Researcher: Which surface does the binder cover? The target is a DUF1508 domain-containing protein from Kordia sp. SMS9, possibly a single domain of it, and the design is a 64-residue minibinder.

Target: MDEFRFRLLDTSGTVILSSSKHYVSEALAFAALQNAVHHYLHTTNGIDIKESSNGKWYFNVVDGQHNIVARRIEYFETQVLCQAEIDRVRTILETN

Starting design: MSRAEELFEILKDEIKEVFKGKSKGNGIALDPRIYHAIQLAAKIEDEEEALELVRKELERIKNQ

Here is the predicted structure of the unmutated complex.
């Protein structure tokens, strides 16, 4: 049974990104985190901003085939708030 | 397997110990400080030096 997922925490303990699936090992979960961050998070098409049926906003990190490679499991009251969190997460995970 | 993944595999139990109880649920939990430390360590050719970079950051977090 696949038991491992990744959760990236900010300093307040908020999960800012998590895996979309479970993996057979911690190393595979870590590889999935690296894939999401290195290849998609900072790209124009790597963020999928969506409006829920209740008028709230959320985002996923997606690959070039629109598969979810990481998710933020939180709804935001407005698109502006959702974008602000995307910007914050990108800044936190900036490699330069 | 990338070098960052190899370093993570060596350090995974140390990482789990530092972040034990800081997140609900199963799996790996880490924060950007350790994520970035591993990425920087992966660029260091000497393995002992690479591991020391990440271990130093883990110690700093543990002592908060």
């Amino acid at each position: 049974m696949d038991e491992f997922r990744f959760r990236l925490l900010d300093t307040s303990g908020t999960v800012i990104l998590s895996s979309s699936k479970h993996y057979v090992s911690e190393a595979l979960a870590f590889a999935a985190l690296q894939n999401a961050v290195h290849h998609y998070l900072h790209t124009t098409n790597g963020i999928d901003i969506k409006e829920s049926s209740n008028g709230k906003w959320y985002f996923n990190v997606v690959d070039g085939q629109h598969n979810i490679v990481a998710r933020r499991i939180e709804y935001f009251e407005t698109q502006v708030l959702c974008q602000a969190e995307i910007d914050r997460v990108r800044t936190i995970l900036e490699t330069n | 397997m990338s070098r960052a993944e190899e370093l993570f595999e060596i350090l995974k139990d140390e990482i789990k110990e530092v972040f034990k109880g800081k997140s609900k649920g199963n799996g790996i939990a880490l924060d950007p400080r350790i994520y970035h430390a591993i990425q920087l360590a992966a660029k260091i050719e000497d393995e002992e030096e690479a591991l020391e970079l990440v271990r130093k950051e883990l110690e700093r977090i543990k002592n908060q």

Modeller: It covers an exposed strand edge and the neighbouring helices. The binder's strand pairs with the target's from R5 to L9, while its helices lie against target residues between E26 and H38 and reach I92 and L93. Every structure and effect described here is computed, not measured.

Researcher: What is the verdict on the first round, L30K: tighter, looser or the same?

Modeller: Much looser, the prediction says. Binder position 30 keeps its backbone hydrogen bonds to target R7 and L9, so the contacts don't explain the drop. A charge probably sits poorly beside this hydrophobic surface. The starting design remains the template, the best design so far, on which each new mutation is made.

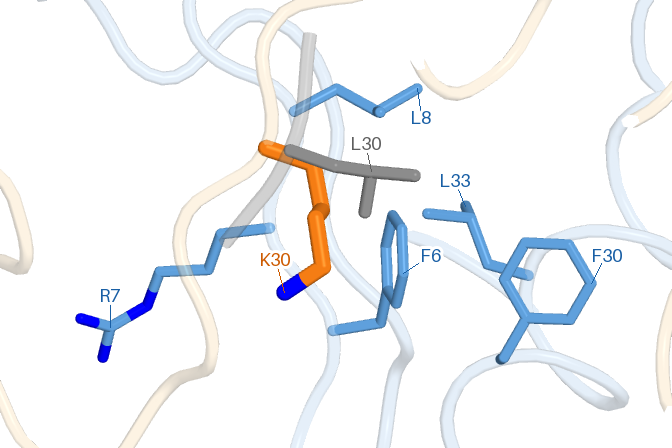
L30K near target F6, L8, F30 and L33, with the old side chain gray, the new one orange and target residues blue. The close-ups each come from a single predicted structure, whose polar contacts are dashed; the text counts only contacts that most of the models share.

Researcher: How does Q39T affect complex formation?

Modeller: It is predicted to be disfavoured. The glutamine, on the binder's second helix, hydrogen-bonds to target Q34 and H38. Threonine makes no lasting contact, presumably because it is too short.

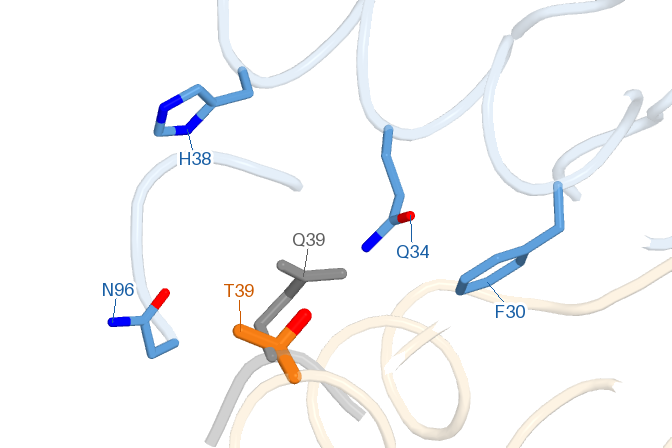
Q39T with target F30, Q34, H38 and N96.

Researcher: After Y35W, does the binder bind more or less avidly?

Modeller: Far less avidly, as modelled. This second-helix tyrosine rests against target F30, L33, Q34, V37 and L93 and hydrogen-bonds to H38. Tryptophan also reaches target F6 and L8, but gives up that bond. The pose shifts, and binder K16 loses its salt bridge to target E26.

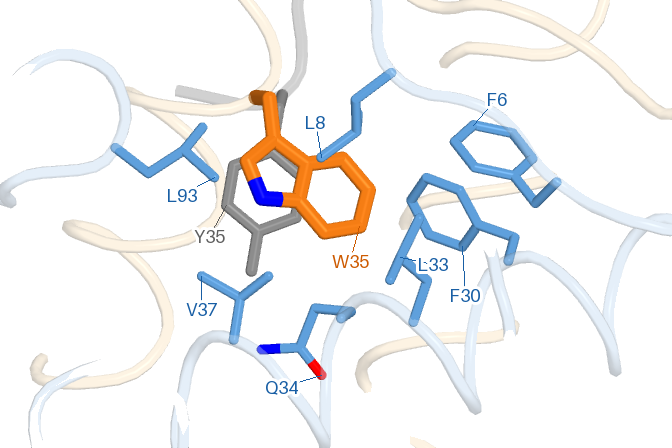
Y35W among target F6, L8, F30, L33, V37 and L93.

Researcher: Is the F8Y variant a weaker or stronger partner?

Modeller: Much weaker, by prediction. The phenylalanine, on the binder's first helix, lies against target E26, A27 and F30. Tyrosine keeps F30 but trades the other packing for a hydrogen bond to E26. Accommodating the hydroxyl may cost more than that bond returns.

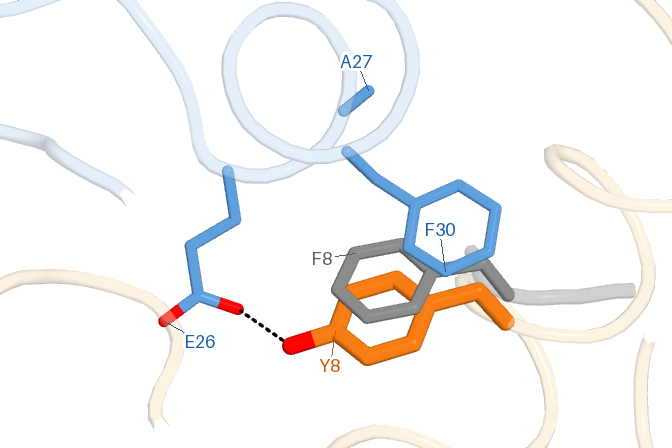
F8Y beside target E26, A27 and F30.

Researcher: Tighter, looser or the same with I28V?

Modeller: Tighter in the prediction, so I28V joins the template. This strand residue keeps its backbone pairing with target R5 and R7 and its packing against F6, E26 and F30, losing only A29. The smaller branched side chain may fit more easily, though no new contact accounts for the gain.

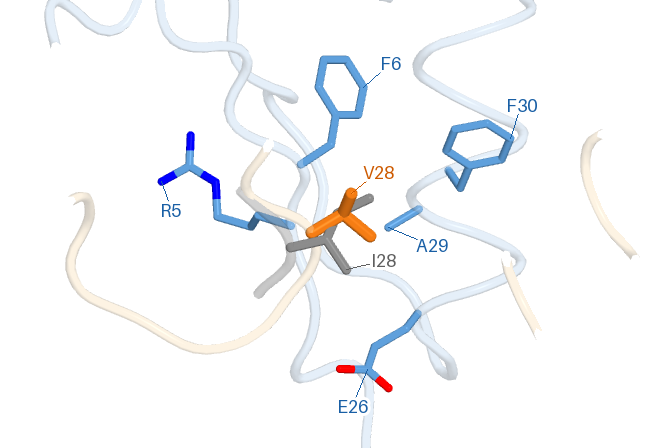
I28V with target R5, F6, E26, A29 and F30.

Researcher: What do E9K and Y35H together do to complex formation?

Modeller: It is predicted to be strongly disfavoured. Binder E9, on the first helix, only grazes target A27, whereas Y35 engages target L33, Q34, V37 and H38. The variant cannot be placed reliably, so its contacts are unknown. Losing the tyrosine is the likelier cause, but the mutations are not separated.

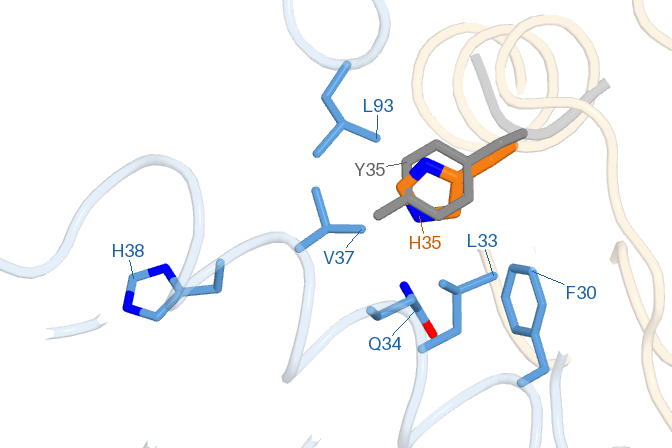
Y35H with target L33, Q34, V37 and H38.

Researcher: With N26Y and A29Y, is binding more or less avid?

Modeller: Far less avid, as computed. In the binder's loop, position 26 loses its packing against target F4 and its backbone pairing with R5. On the binder's strand, Y29 hydrogen-bonds to target R7 and leans on R7 and L9, where alanine hardly reaches R7. Those additions do not rescue the pair.

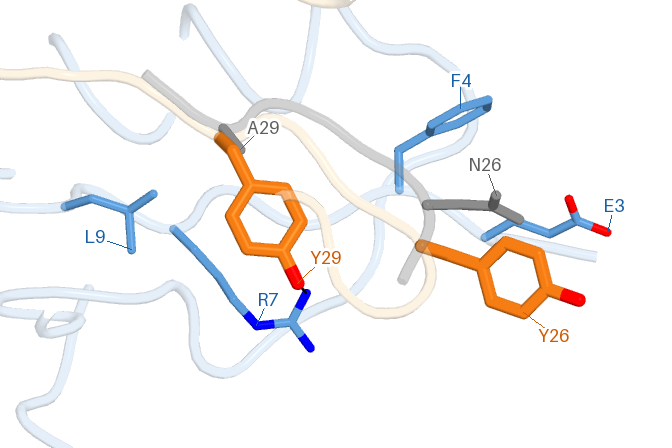
N26Y and A29Y near target E3, F4, R7 and L9.

Researcher: Does Y35W make a weaker or stronger partner now that the template carries V28?

Modeller: Again a much weaker one in the prediction. Tryptophan adds target L8, F30 and L93 but loses the H38 hydrogen bond, while binder N26 and P32 shed contacts. The larger ring seems to unsettle the surrounding interface.

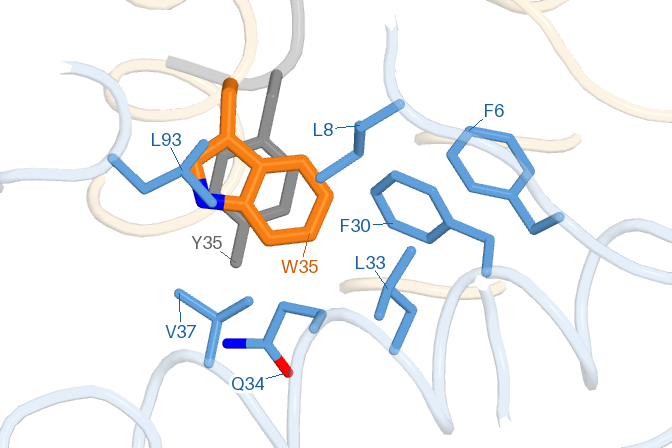
Y35W with target L8, F30, L33, Q34, V37 and L93.

Researcher: What is the verdict on N26Y alone?

Modeller: Predicted binding is much looser. Tyrosine keeps the backbone hydrogen bond to target R7, but the F4 packing and R5 pairing disappear again. This mutation is harmful without A29Y, perhaps because the bulky ring displaces the loop from the target's strand.

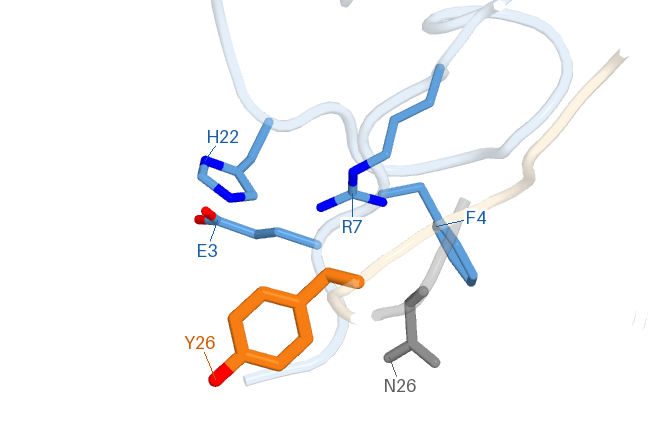
N26Y near target E3, F4, R7 and H22.

Researcher: How should F19A affect complex formation?

Modeller: It is expected to be strongly disfavoured. Binder F19, on the first helix, only brushes target L9, and alanine makes no regular contact. That small loss explains little, but binder N26 also loses its pairing with target R5. The ring may support the binder's own fold.

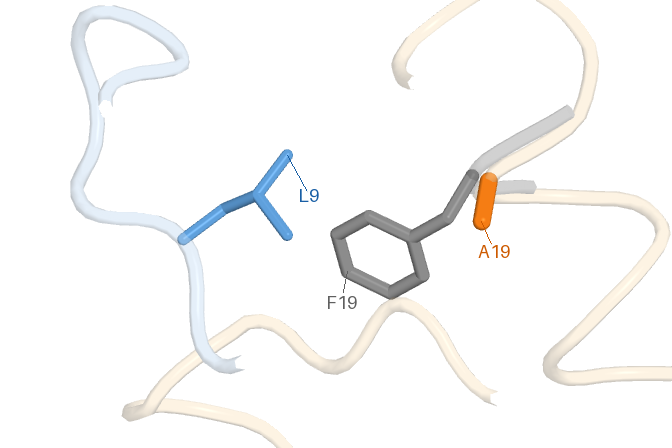
F19A with target L9.

Researcher: After E5M and L30E, does it bind more or less avidly?

Modeller: Far less avidly, by prediction. On the binder's first helix, M5 lies against target A27, L28 and A31, abandoning glutamate's F30 contact and Q34 hydrogen bond. Binder E30 keeps the strand pairing but moves from target F30 to F6, bringing a charge to a hydrophobic patch. Either mutation could be responsible.

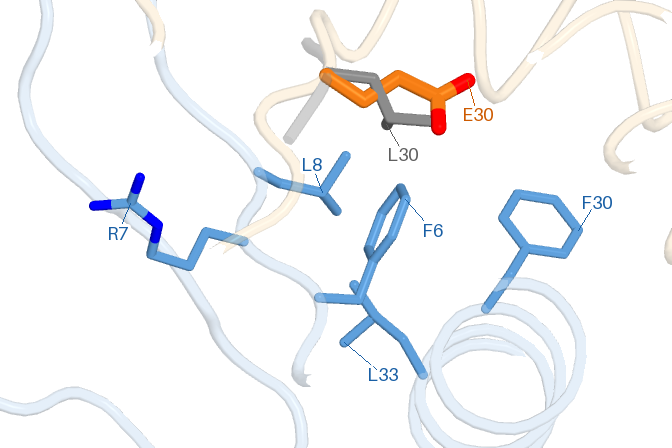
L30E near target F6, R7, L8 and F30.

Researcher: Is the E5D variant a weaker or stronger partner?

Modeller: Much weaker, as modelled. Aspartate retains the charge and the hydrogen bond to target Q34, but no longer touches F30 or A31. Binder N26 also loses its pairing with target R5. Glutamate's extra length appears to matter.

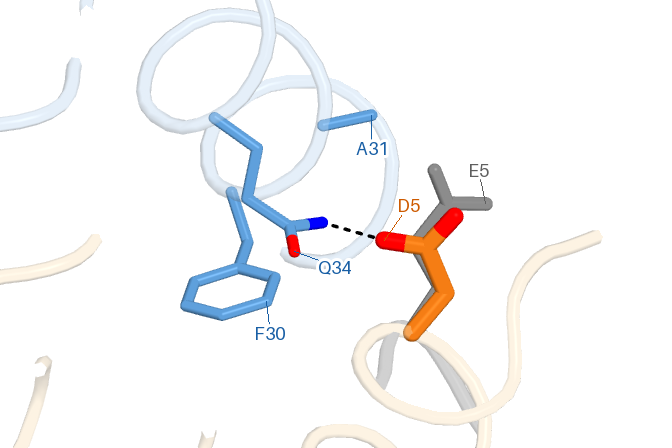
E5D with target F30, A31 and Q34.

Researcher: And N26K: tighter, looser or the same?

Modeller: Tighter, the prediction says, and K26 joins V28 in the template. Lysine preserves the backbone bonds to target R5 and R7, and lies along target E3, forming a salt bridge. A flexible, positive side chain seems to suit this acidic neighbour while sparing the pairing that tyrosine disrupts.

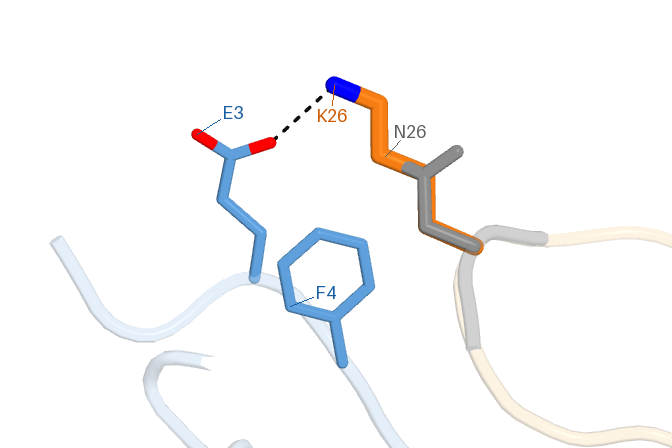
N26K beside target E3 and F4.

Researcher: What happens to complex formation with F8M and L30S?

Modeller: It is predicted to be strongly disfavoured. Methionine keeps phenylalanine's partners and adds target F6. Serine keeps the strand pairing but exchanges target F30 for F6. Elsewhere, binder E5 loses target F30 and Q34, and binder E9 approaches the similarly charged target E26. Removing leucine's hydrophobic bulk is a plausible cause, though this round doesn't isolate it.

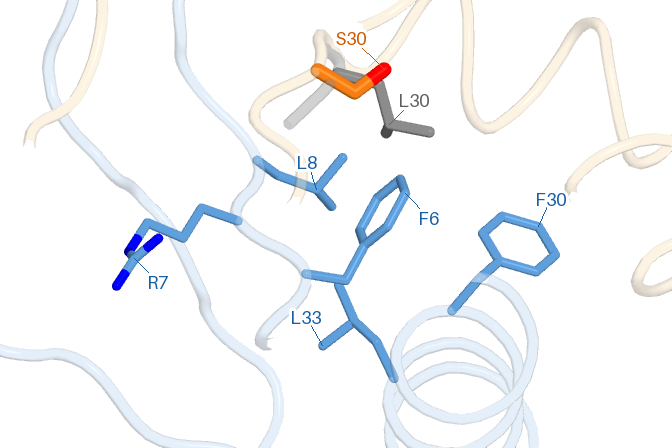
L30S near target F6, R7, L8 and F30.

Researcher: Is binding more or less avid after A4V?

Modeller: Far less avid, as computed. Alanine, on the binder's first helix, scarcely meets target F30 and Q34. Valine presses against them, while neighbouring binder E5 loses its contacts with those same residues. It probably crowds out a more useful interaction.

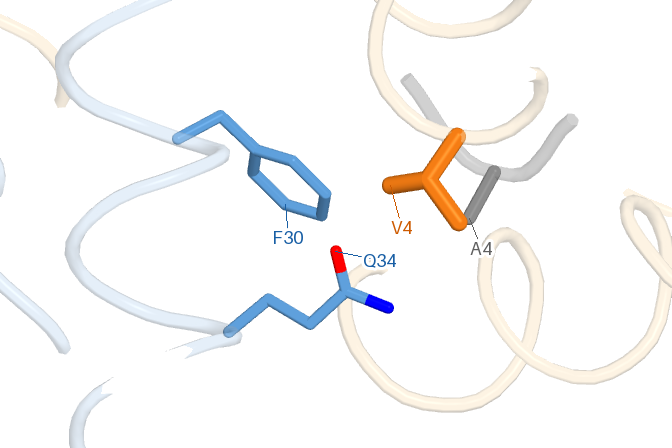
A4V with target F30 and Q34.

Researcher: Do P32V and H36N make a weaker or stronger partner?

Modeller: A stronger one by prediction, so both second-helix mutations enter the template. Valine keeps target L8 and I92, adds D10, and forms a backbone hydrogen bond with L9. Unlike proline, it has a backbone NH, which may let the strand pairing extend. Asparagine keeps histidine's bond to the target I92 backbone but loses L93. Binder E9 also settles against target A27, and binder R33 against target T11. Neither mutation can be credited alone.

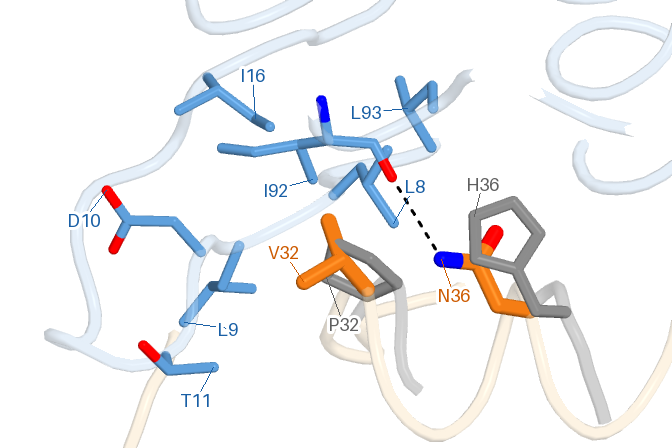
P32V and H36N with target L8, L9, D10, T11, I92 and L93.

Researcher: What is the verdict on S2N with L30M?

Modeller: Predicted binding is about the same, and the template stays. Binder position 2 only skims target Q34 with either residue. Methionine keeps the strand pairing and rests against target F30 instead of L8, consistent with position 30 accepting another hydrophobic side chain.

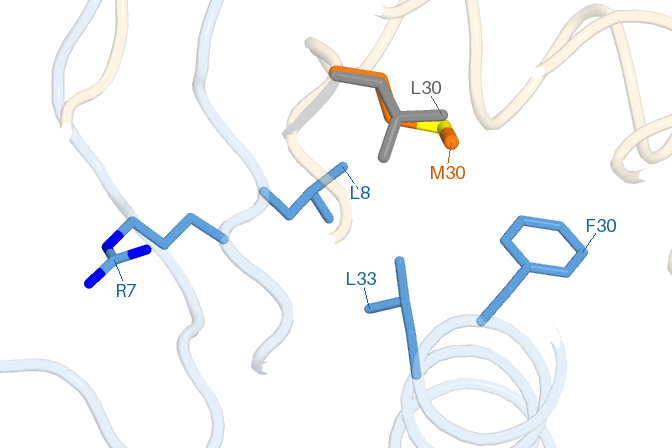
L30M near target R7, L8, F30 and L33.

Researcher: How does F8S affect complex formation?

Modeller: It is predicted to be roughly unaffected, so the template keeps F8. Serine still touches target F30 but loses E26, and binder E9 leaves target A27. The ring appears dispensable in this template, suggesting that tyrosine's earlier penalty comes from its added reach or the placement of its hydroxyl.

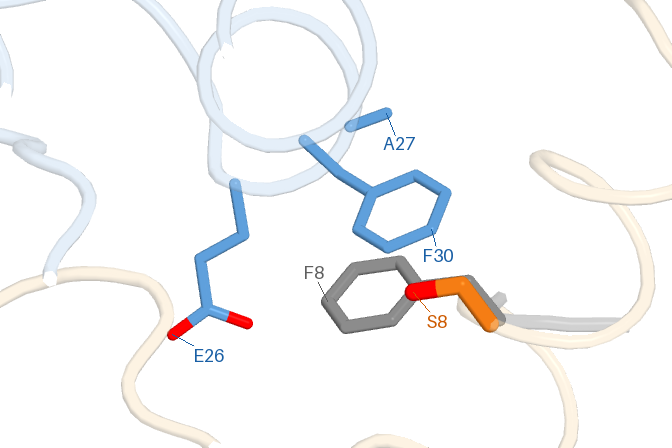
F8S beside target E26, A27 and F30.

Researcher: Which design is best overall?

Modeller: The template carrying N26K, I28V, P32V and H36N. It is predicted to bind far better than the starting design, with a confidently modelled interface.

Final design: MSRAEELFEILKDEIKEVFKGKSKGKGVALDVRIYNAIQLAAKIEDEEEALELVRKELERIKNQ

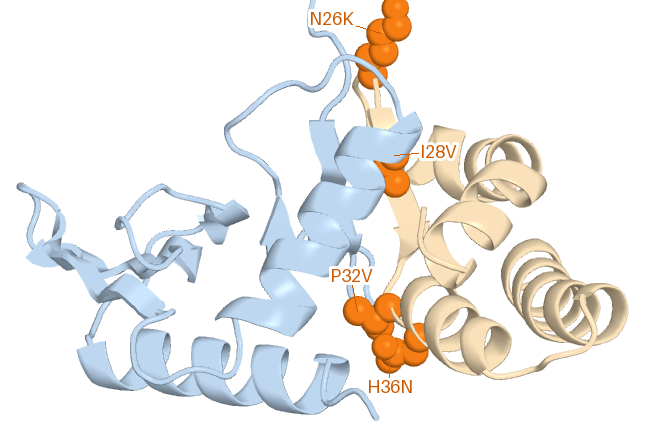
The final complex, with the target pale blue, the binder pale orange and the side chains that differ from the start as orange spheres.

Researcher: What does this target want from a binder?

Modeller: The predictions favour backbone pairing along target R5, R7 and L9, supplied by binder positions 26, 28, 30 and 32. They prefer lysine at 26, beside target E3, a compact valine at 28, and leucine or methionine at 30. Valine at 32 and asparagine at 36 are favoured as a pair.

Against the target's helices, they favour side chains with the reach to pack or hydrogen-bond without crowding. Binder Y35 covers the hydrophobic patch and bonds to target H38, binder Q39 reaches target Q34 and H38, and binder E5 combines packing with a bond to target Q34. Binder F19 is worth keeping despite its slight contact, while position 8 tolerates serine.

On the binder, the predictions argue against lysine at 30, tyrosine at 8 or 26, tryptophan at 35, valine at 4, and shorter side chains at 5 or 39. Extra contact appears to be of little use when it disturbs the strand pairing or these hydrogen bonds.